A phenylalanine in a loop, flanked by largely helical surface, was the most distinctive residue of the chosen site on RuvC, the bacterial enzyme that cleaves Holliday junctions. A nanobody directed at this site was varied one mutant at a time. All structures and effects described here came from a structure prediction model, and binding was never measured.

Target sequence: MVILGIDPGVATTGYGVIKFSESGESCIFVYGIISSSARERFSKRLLKIYQELKKIIKKYKPDLLAIENIYFAKNAKTAINVGKAIGVILLLGEEKKIPFLELTPLQVKQSLTGFGRADKAQVQNMVKRLLGLSKIPKPDDAADALAMALTAHQYNKTYEKNKACSS

Starting nanobody: EVQLLESGGGLVQPGGSLRLSCAASGFTEPTIADYWVRQAPGKGPEWVSTILPRYRAFYYADSVKGRFTISRDNSKNTLYLQMNSLRAEDTAVYYCAKNTVNRGSQFSTYRGQGTLVTVSS

Backbone model:
């Protein structure tokens, strides 16, 4: 099973593609970020996210998208702009007929550490350990995207008969 | 009714050992994580150790790494924490906890009543 994890953002979108075996062993295909300049038109920045993720989907053919959901943020402008990036990603997933799972930061913490009050460093250290890495993946947005993929695998494996999206 | 029941706490001298047990009953939903949290007097809860059954992985806080060992006995539905080389700063109420997920993708967290560990000379 191949899962594409996504940490959405306009300036920086993190991504990570992980293949999981039947035994639950994992192999990273790729991870990184998609970045754009604030000097570019906003719509062009969204187009870059779409085009780059479309290339990743074409190359690695994920079975599932794992996407961070937005919850209330202090900065309303940031929340709105991230929401637009999420909308582009969801549209791409629908266009490619790939089911998706939306995850919260709390769900990621509970799934990867057990402890819902885990800090970012604890989550990232668990990502390193679960993937057998010598160092925490960088940049942070890519590590967070890998965390999304790991969390989605735990949820999806538990309820293999459930679809992430219905008719 | 789901229950988590800790046992094995007590008074021990520095350098000593204790084994905590956590018996689980009534759980029908799949386990995401089993873990131990401790709370020292006047402090907030501190994560100690986690086992992720699906990844067959186990992890420890830096403060206990090398001294504590988490394990499960699936036949007895029991979680263990072996604590060696105990120090005064390990004095706390120790809680076992379990995260589960249902068919509706809802995560639930359960915690026992706790068992007191006192490390004092």

Residues were numbered sequentially along each chain, without an antibody numbering scheme. At the start, that phenylalanine, Phe115, lay against nanobody framework residues Val37 and Trp47, while the binding loops CDR1, CDR2 and CDR3 reached the neighbouring backbone and helices.

## Position 99

The first mutant changed asparagine 99 to leucine in CDR3, where the asparagine had hydrogen-bonded to the backbone of target Gln110 and Gly114. The calculation strongly disfavored it relative to the starting design. No reliable binding arrangement emerged, probably because leucine, though similar in size, could not satisfy the polar backbone groups.

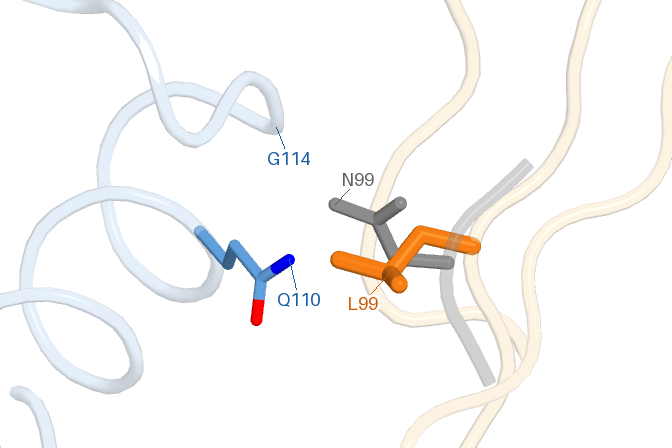
Asparagine 99 to leucine, with the old side chain gray, the new one orange, and target Gln110 and Gly114 blue. Each close-up shows one of several predicted models, with close polar atoms joined by dashes; the description keeps to bonds found in a majority of the models.

## Position 54

In CDR2, arginine 54 to valine replaced a residue lying against target Gln154 and Thr158. The modelled interaction became much stronger, and this mutant became the best design so far. Val54 touched target Gln154 and Lys157, nanobody Pro45 reached target Arg117, and nanobody Arg103 gained a backbone hydrogen bond to target Tyr155. A compact, neutral side chain may have fitted the helix better while removing a positive charge near Lys157.

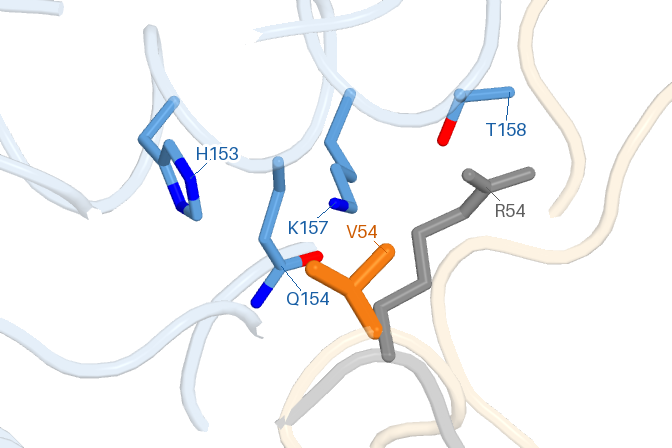
Arginine 54 to valine, beside target Gln154, Lys157 and Thr158.

## Positions 33 and 103

Alanine 33 to glycine in CDR1 was paired with arginine 103 to leucine in CDR3. The alanine had grazed target Gln110 and Gly114; the arginine had rested on target Tyr159, with backbone hydrogen bonds to it and Tyr155. The modelled interface deteriorated. Gly33 made no stable contact, Leu103 kept only the packing, and hydrogen bonds to the backbone of target Thr113 and Gly114 disappeared. Either mutation could have been responsible.

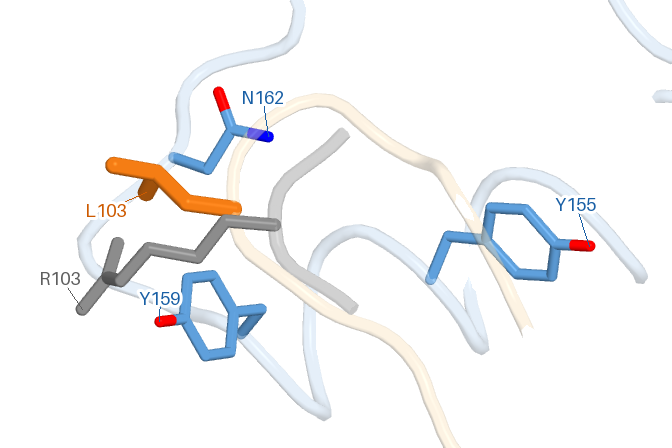
Arginine 103 to leucine, near target Tyr155, Tyr159 and Asn162.

## Position 33

Alanine 33 to leucine enlarged the same small residue beside target Gln110 and Gly114. This mutation was expected to hurt. Although Leu33 pressed against target Ser111 and Gly114, the nanobody lost packing contacts with target Thr113, Phe115 and Arg117. The added bulk may have pushed that loop away from the framework.

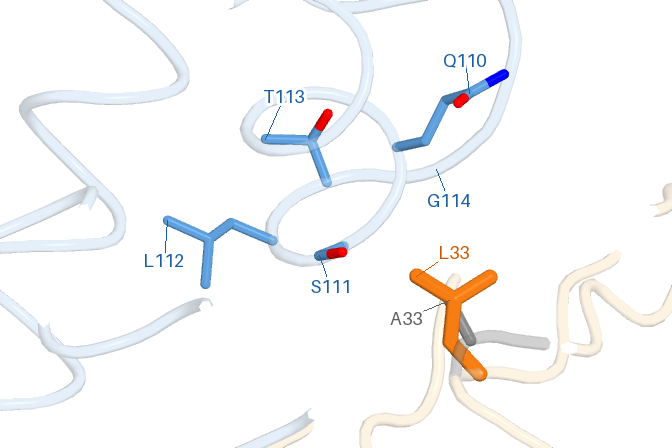
Alanine 33 to leucine, alongside target residues Gln110 through Gly114.

## Positions 33 and 101

The next mutant combined alanine 33 to serine, again beside target Gln110 and Gly114, with valine 101 to tyrosine. The CDR3 valine had touched target Tyr155 and formed a backbone hydrogen bond to Tyr159. A much weaker modelled interaction resulted. Ser33 bonded to the backbone of target Gln110, but Tyr101 lost the Tyr159 bond while staying against Tyr155. The large ring may have displaced CDR3, although the mutations were not separated.

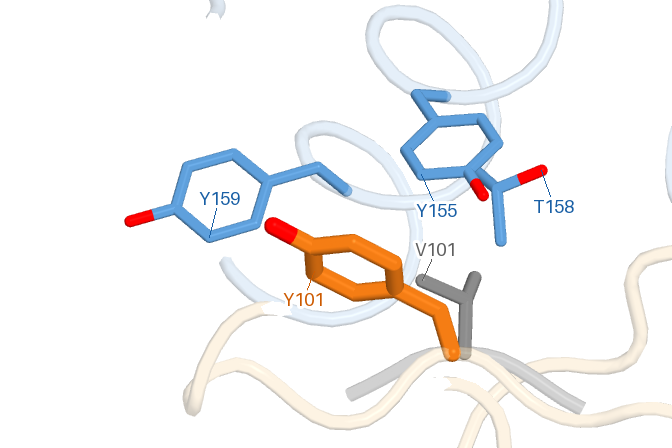
Valine 101 to tyrosine, with target Tyr155, Thr158 and Tyr159.

## Position 59

Tyrosine 59 to alanine removed a CDR2 ring that had covered target Met126, Arg129 and Leu130. The modelled interface improved, and the mutation was carried forward with Val54. Ala59 touched only Met126, but nanobody Leu52 now reached that methionine too, and framework Trp47 hydrogen-bonded to the backbone of target Thr113. Despite its own contacts, the ring had perhaps kept its neighbours from settling closer.

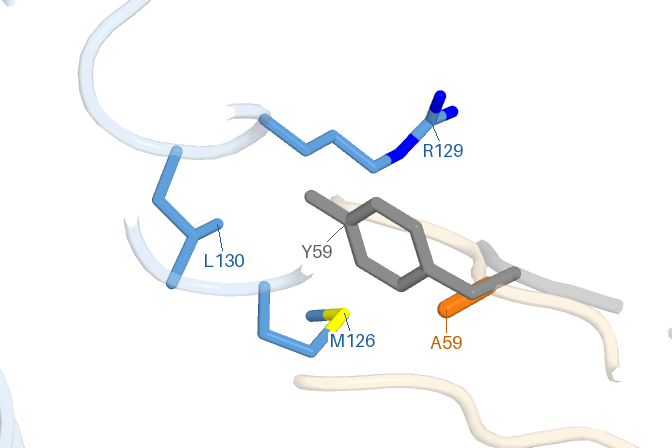
Tyrosine 59 to alanine, facing target Met126, Arg129 and Leu130.

## Positions 105 and 107

Serine 105 to lysine and phenylalanine 107 to leucine were made together in CDR3. The serine had touched target Tyr155, with a backbone hydrogen bond to target Gln107; the phenylalanine had lain across target Gln107, Gln110 and Ser111. The calculation favored the pair, and both joined the best design so far. Lys105 contacted target Leu101 and Tyr155, while Leu107 met target Gln110 and Tyr155. Aliphatic packing around Tyr155 plausibly outweighed the hydrogen bonds lost, but neither mutation could be credited alone.

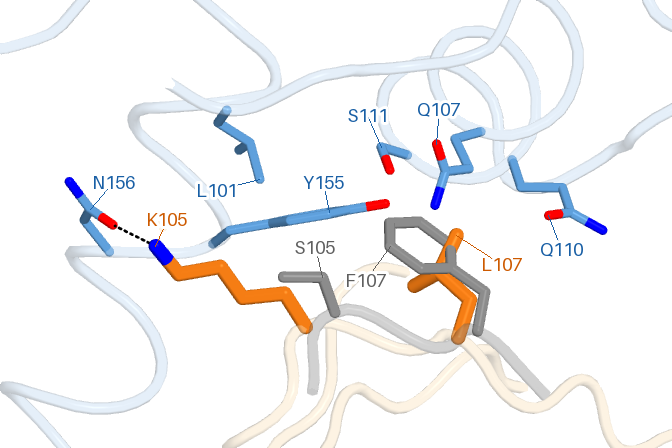
Serine 105 to lysine and phenylalanine 107 to leucine, among target Leu101, Gln107, Gln110 and Tyr155.

## Position 105

Lysine 105 to isoleucine altered the new residue lying on target Leu101 and Tyr155. The modelled interaction was essentially unchanged, so lysine stayed. Isoleucine kept the same partners, suggesting that the hydrocarbon portion of the lysine mattered more than its charge.

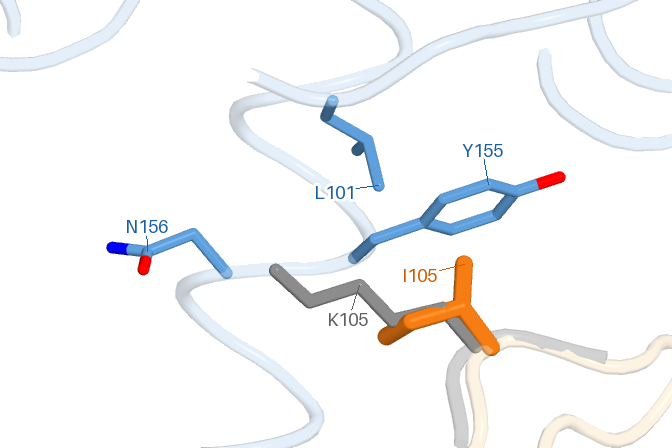
Lysine 105 to isoleucine, next to target Leu101, Tyr155 and Asn156.

## Positions 52 and 55

In CDR2, leucine 52 to tyrosine accompanied tyrosine 55 to phenylalanine. Leu52 had sat among target Leu112, Met126 and Leu130. Tyr55 had contacted target Phe20, Leu130, Leu150, His153 and Gln154, hydrogen-bonding to the Leu150 backbone. The modelled interface deteriorated sharply.

Tyr52 kept the leucine's partners and bonded to the Leu112 backbone, whereas Phe55 lost Phe20 and the Leu150 bond. A salt bridge formed between nanobody Asp62 and target Arg129, but framework contacts with target Thr113, Phe115 and Arg117 were lost. An oversized residue at position 52 may have tilted the nanobody, though this mutant alone could not establish that.

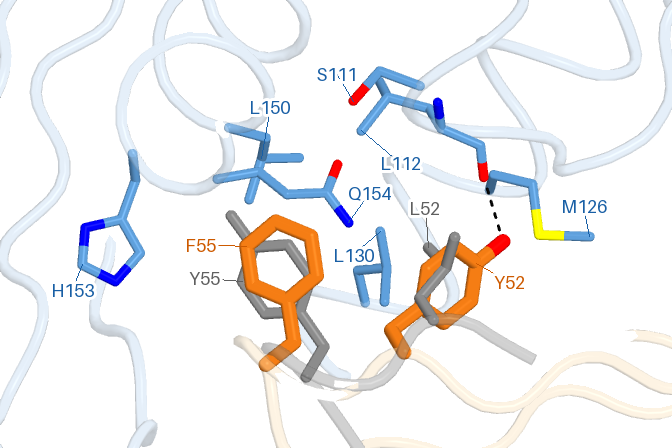
Leucine 52 to tyrosine and tyrosine 55 to phenylalanine, with target Leu112, Met126, Leu130 and Leu150.

## Position 58, valine

Phenylalanine 58 to valine changed a CDR2 residue whose backbone had hydrogen-bonded to target Arg129. The calculation showed no clear preference, and phenylalanine was retained. The bond persisted with valine, as was reasonable for a contact that did not use the nanobody side chain.

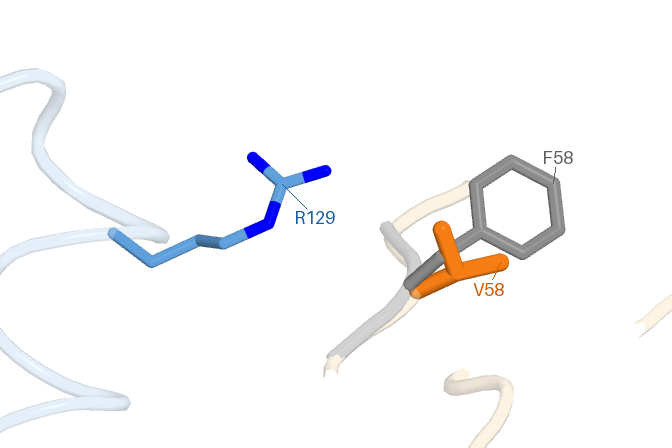
Phenylalanine 58 to valine, near target Arg129.

## Position 109

Threonine 109 to asparagine affected a CDR3 residue that by now only brushed target Gln110. It was expected neither to help nor to hurt, and was not kept. Asn109 did hydrogen-bond to Gln110, but such a bond may merely have replaced one with water.

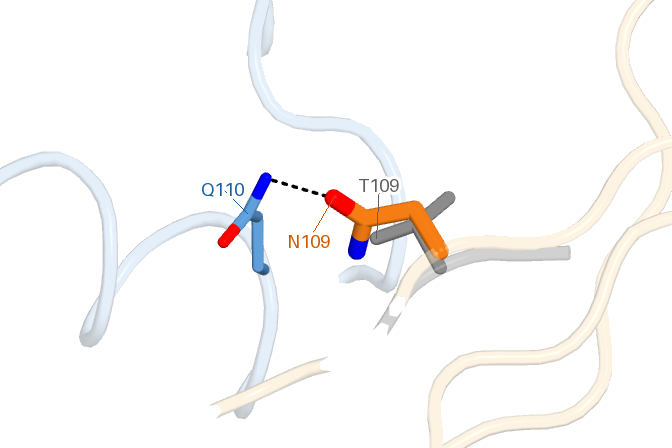
Threonine 109 to asparagine, beside target Gln110.

## Position 58, threonine

Phenylalanine 58 to threonine placed a polar side chain on the backbone that bonded to target Arg129. The modelled interface held steady, leaving the best design so far in place. The bond again survived, implying that side-chain chemistry mattered little here.

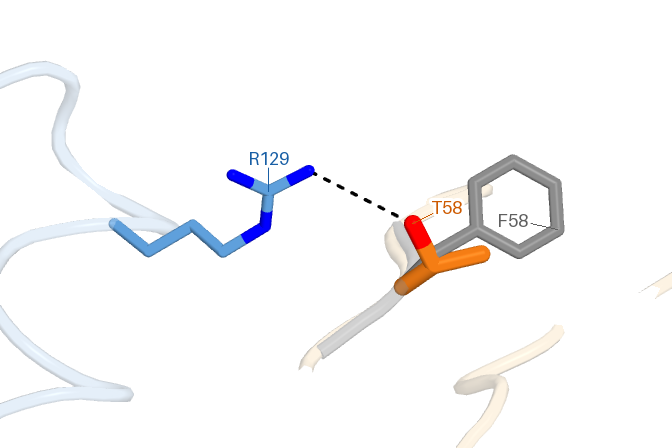
Phenylalanine 58 to threonine, with target Arg129.

## Positions 103 and 109

Arginine 103 to alanine was combined with threonine 109 to leucine. Arg103 had engaged target Tyr159 through packing and a backbone hydrogen bond, while Thr109 had scarcely reached target Gln110. This mutant was heavily disfavored by the calculation. Ala103 still touched Tyr159 but lost the bond, Leu109 found no lasting partner, and framework Trp47 lost contacts with target Thr113 and Gln122. The arginine may have helped position CDR3, but its effect was not isolated.

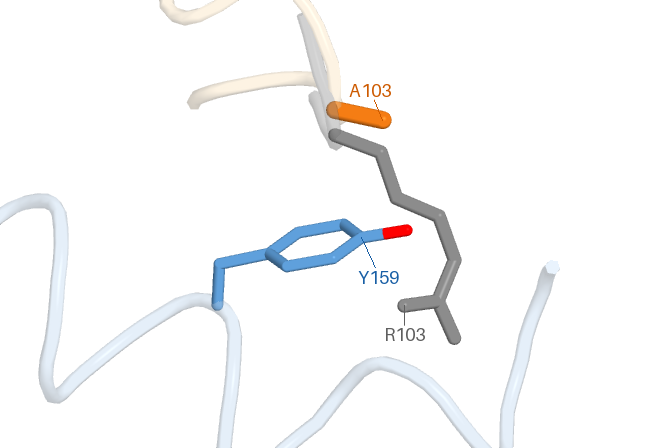
Arginine 103 to alanine, against target Tyr159.

## Position 52

Leucine 52 to asparagine substituted an amide for the side chain nestled among target Leu112, Met126 and Leu130. The modelled interaction became far weaker. Asn52 left those residues and hydrogen-bonded to target Gln154, which apparently could not repay the lost hydrophobic packing.

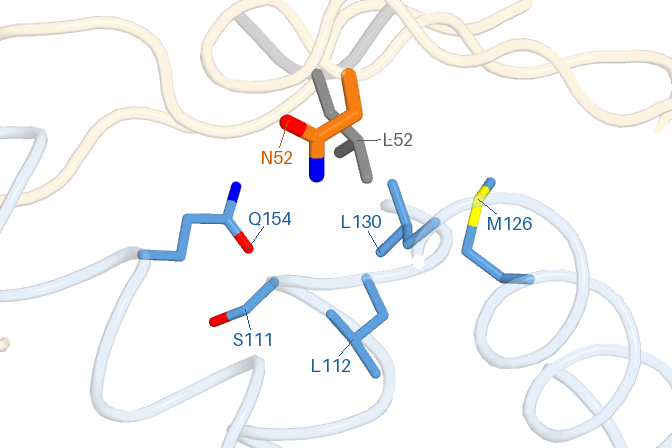
Leucine 52 to asparagine, among target Leu112, Met126, Leu130 and Gln154.

## Positions 55 and 99

Tyrosine 55 to threonine was made with asparagine 99 to valine. The ring had lain among target Phe20, Leu130, Leu150, His153 and Gln154, and the amide had bonded to the backbone of target Gln110 and Gly114. Together the mutations were expected to hurt severely. Thr55 retained only Leu130, and Val99 touched Gly114 without hydrogen bonding. Both losses could have contributed, the latter echoing the result with leucine at position 99.

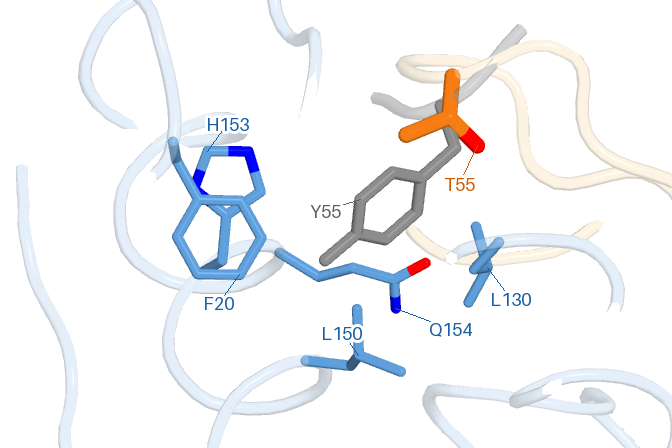
Tyrosine 55 to threonine, with target Phe20, Leu130, Leu150, His153 and Gln154.

## Position 55

On its own, tyrosine 55 to phenylalanine removed the hydroxyl from the side chain that had bonded to the backbone of target Leu150. Little changed in the strength of the modelled interaction, and tyrosine stayed. Phe55 lost that bond and target Phe20 but kept the other ring contacts. The hydroxyl therefore seemed dispensable, pointing to Tyr52 as the likelier liability in the earlier double mutant.

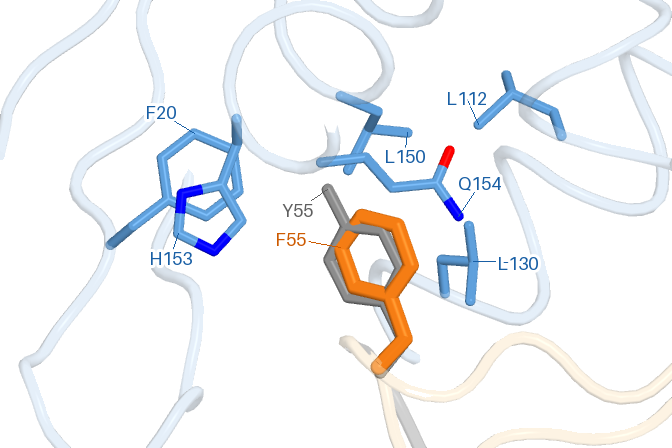
Tyrosine 55 to phenylalanine, surrounded by target Phe20, Leu130, Leu150, His153 and Gln154.

## The design and its site

The best design overall carried arginine 54 to valine, tyrosine 59 to alanine, serine 105 to lysine and phenylalanine 107 to leucine. The calculation strongly favored it over the start and predicted its interface with confidence.

Final nanobody: EVQLLESGGGLVQPGGSLRLSCAASGFTEPTIADYWVRQAPGKGPEWVSTILPVYRAFAYADSVKGRFTISRDNSKNTLYLQMNSLRAEDTAVYYCAKNTVNRGKQLSTYRGQGTLVTVSS

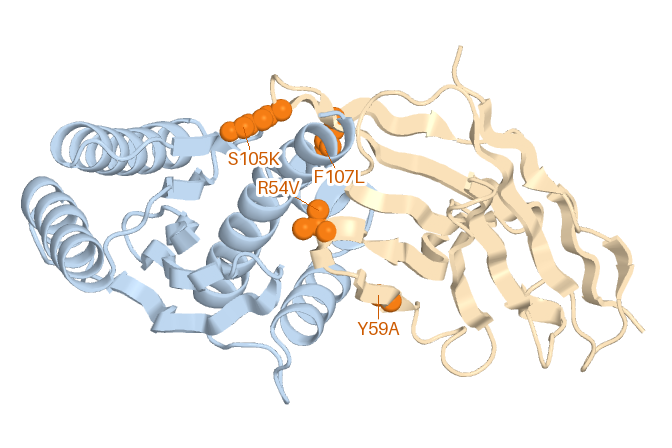
The final complex, with the target pale blue, the nanobody pale orange, and side chains differing from the start as orange spheres.

At the target loop, the predictions favored polar partners for the backbone, notably nanobody Asn99, accompanied by Tyr35, Trp47 and Thr50, with framework residues packed around target Phe115. On the helices, they favored a medium-sized hydrophobic side chain at nanobody position 52, against target Leu112, Met126 and Leu130, and an aromatic ring at position 55. Small neutral residues were preferred at nanobody positions 54 and 59. In CDR3, the favored combination placed lysine or isoleucine at 105 and leucine at 107 against target Tyr155, with Val101 and Arg103 keeping their backbone hydrogen bonds to target Tyr159.

The predictions argued against a hydrophobic replacement for nanobody Asn99, a polar or probably a bulky residue at 52, and leucine at 33. Replacements at 101 and 103 were disfavored too, but were tested only alongside other mutations. Position 58 tolerated valine and threonine, and position 109 asparagine, without predicted benefit.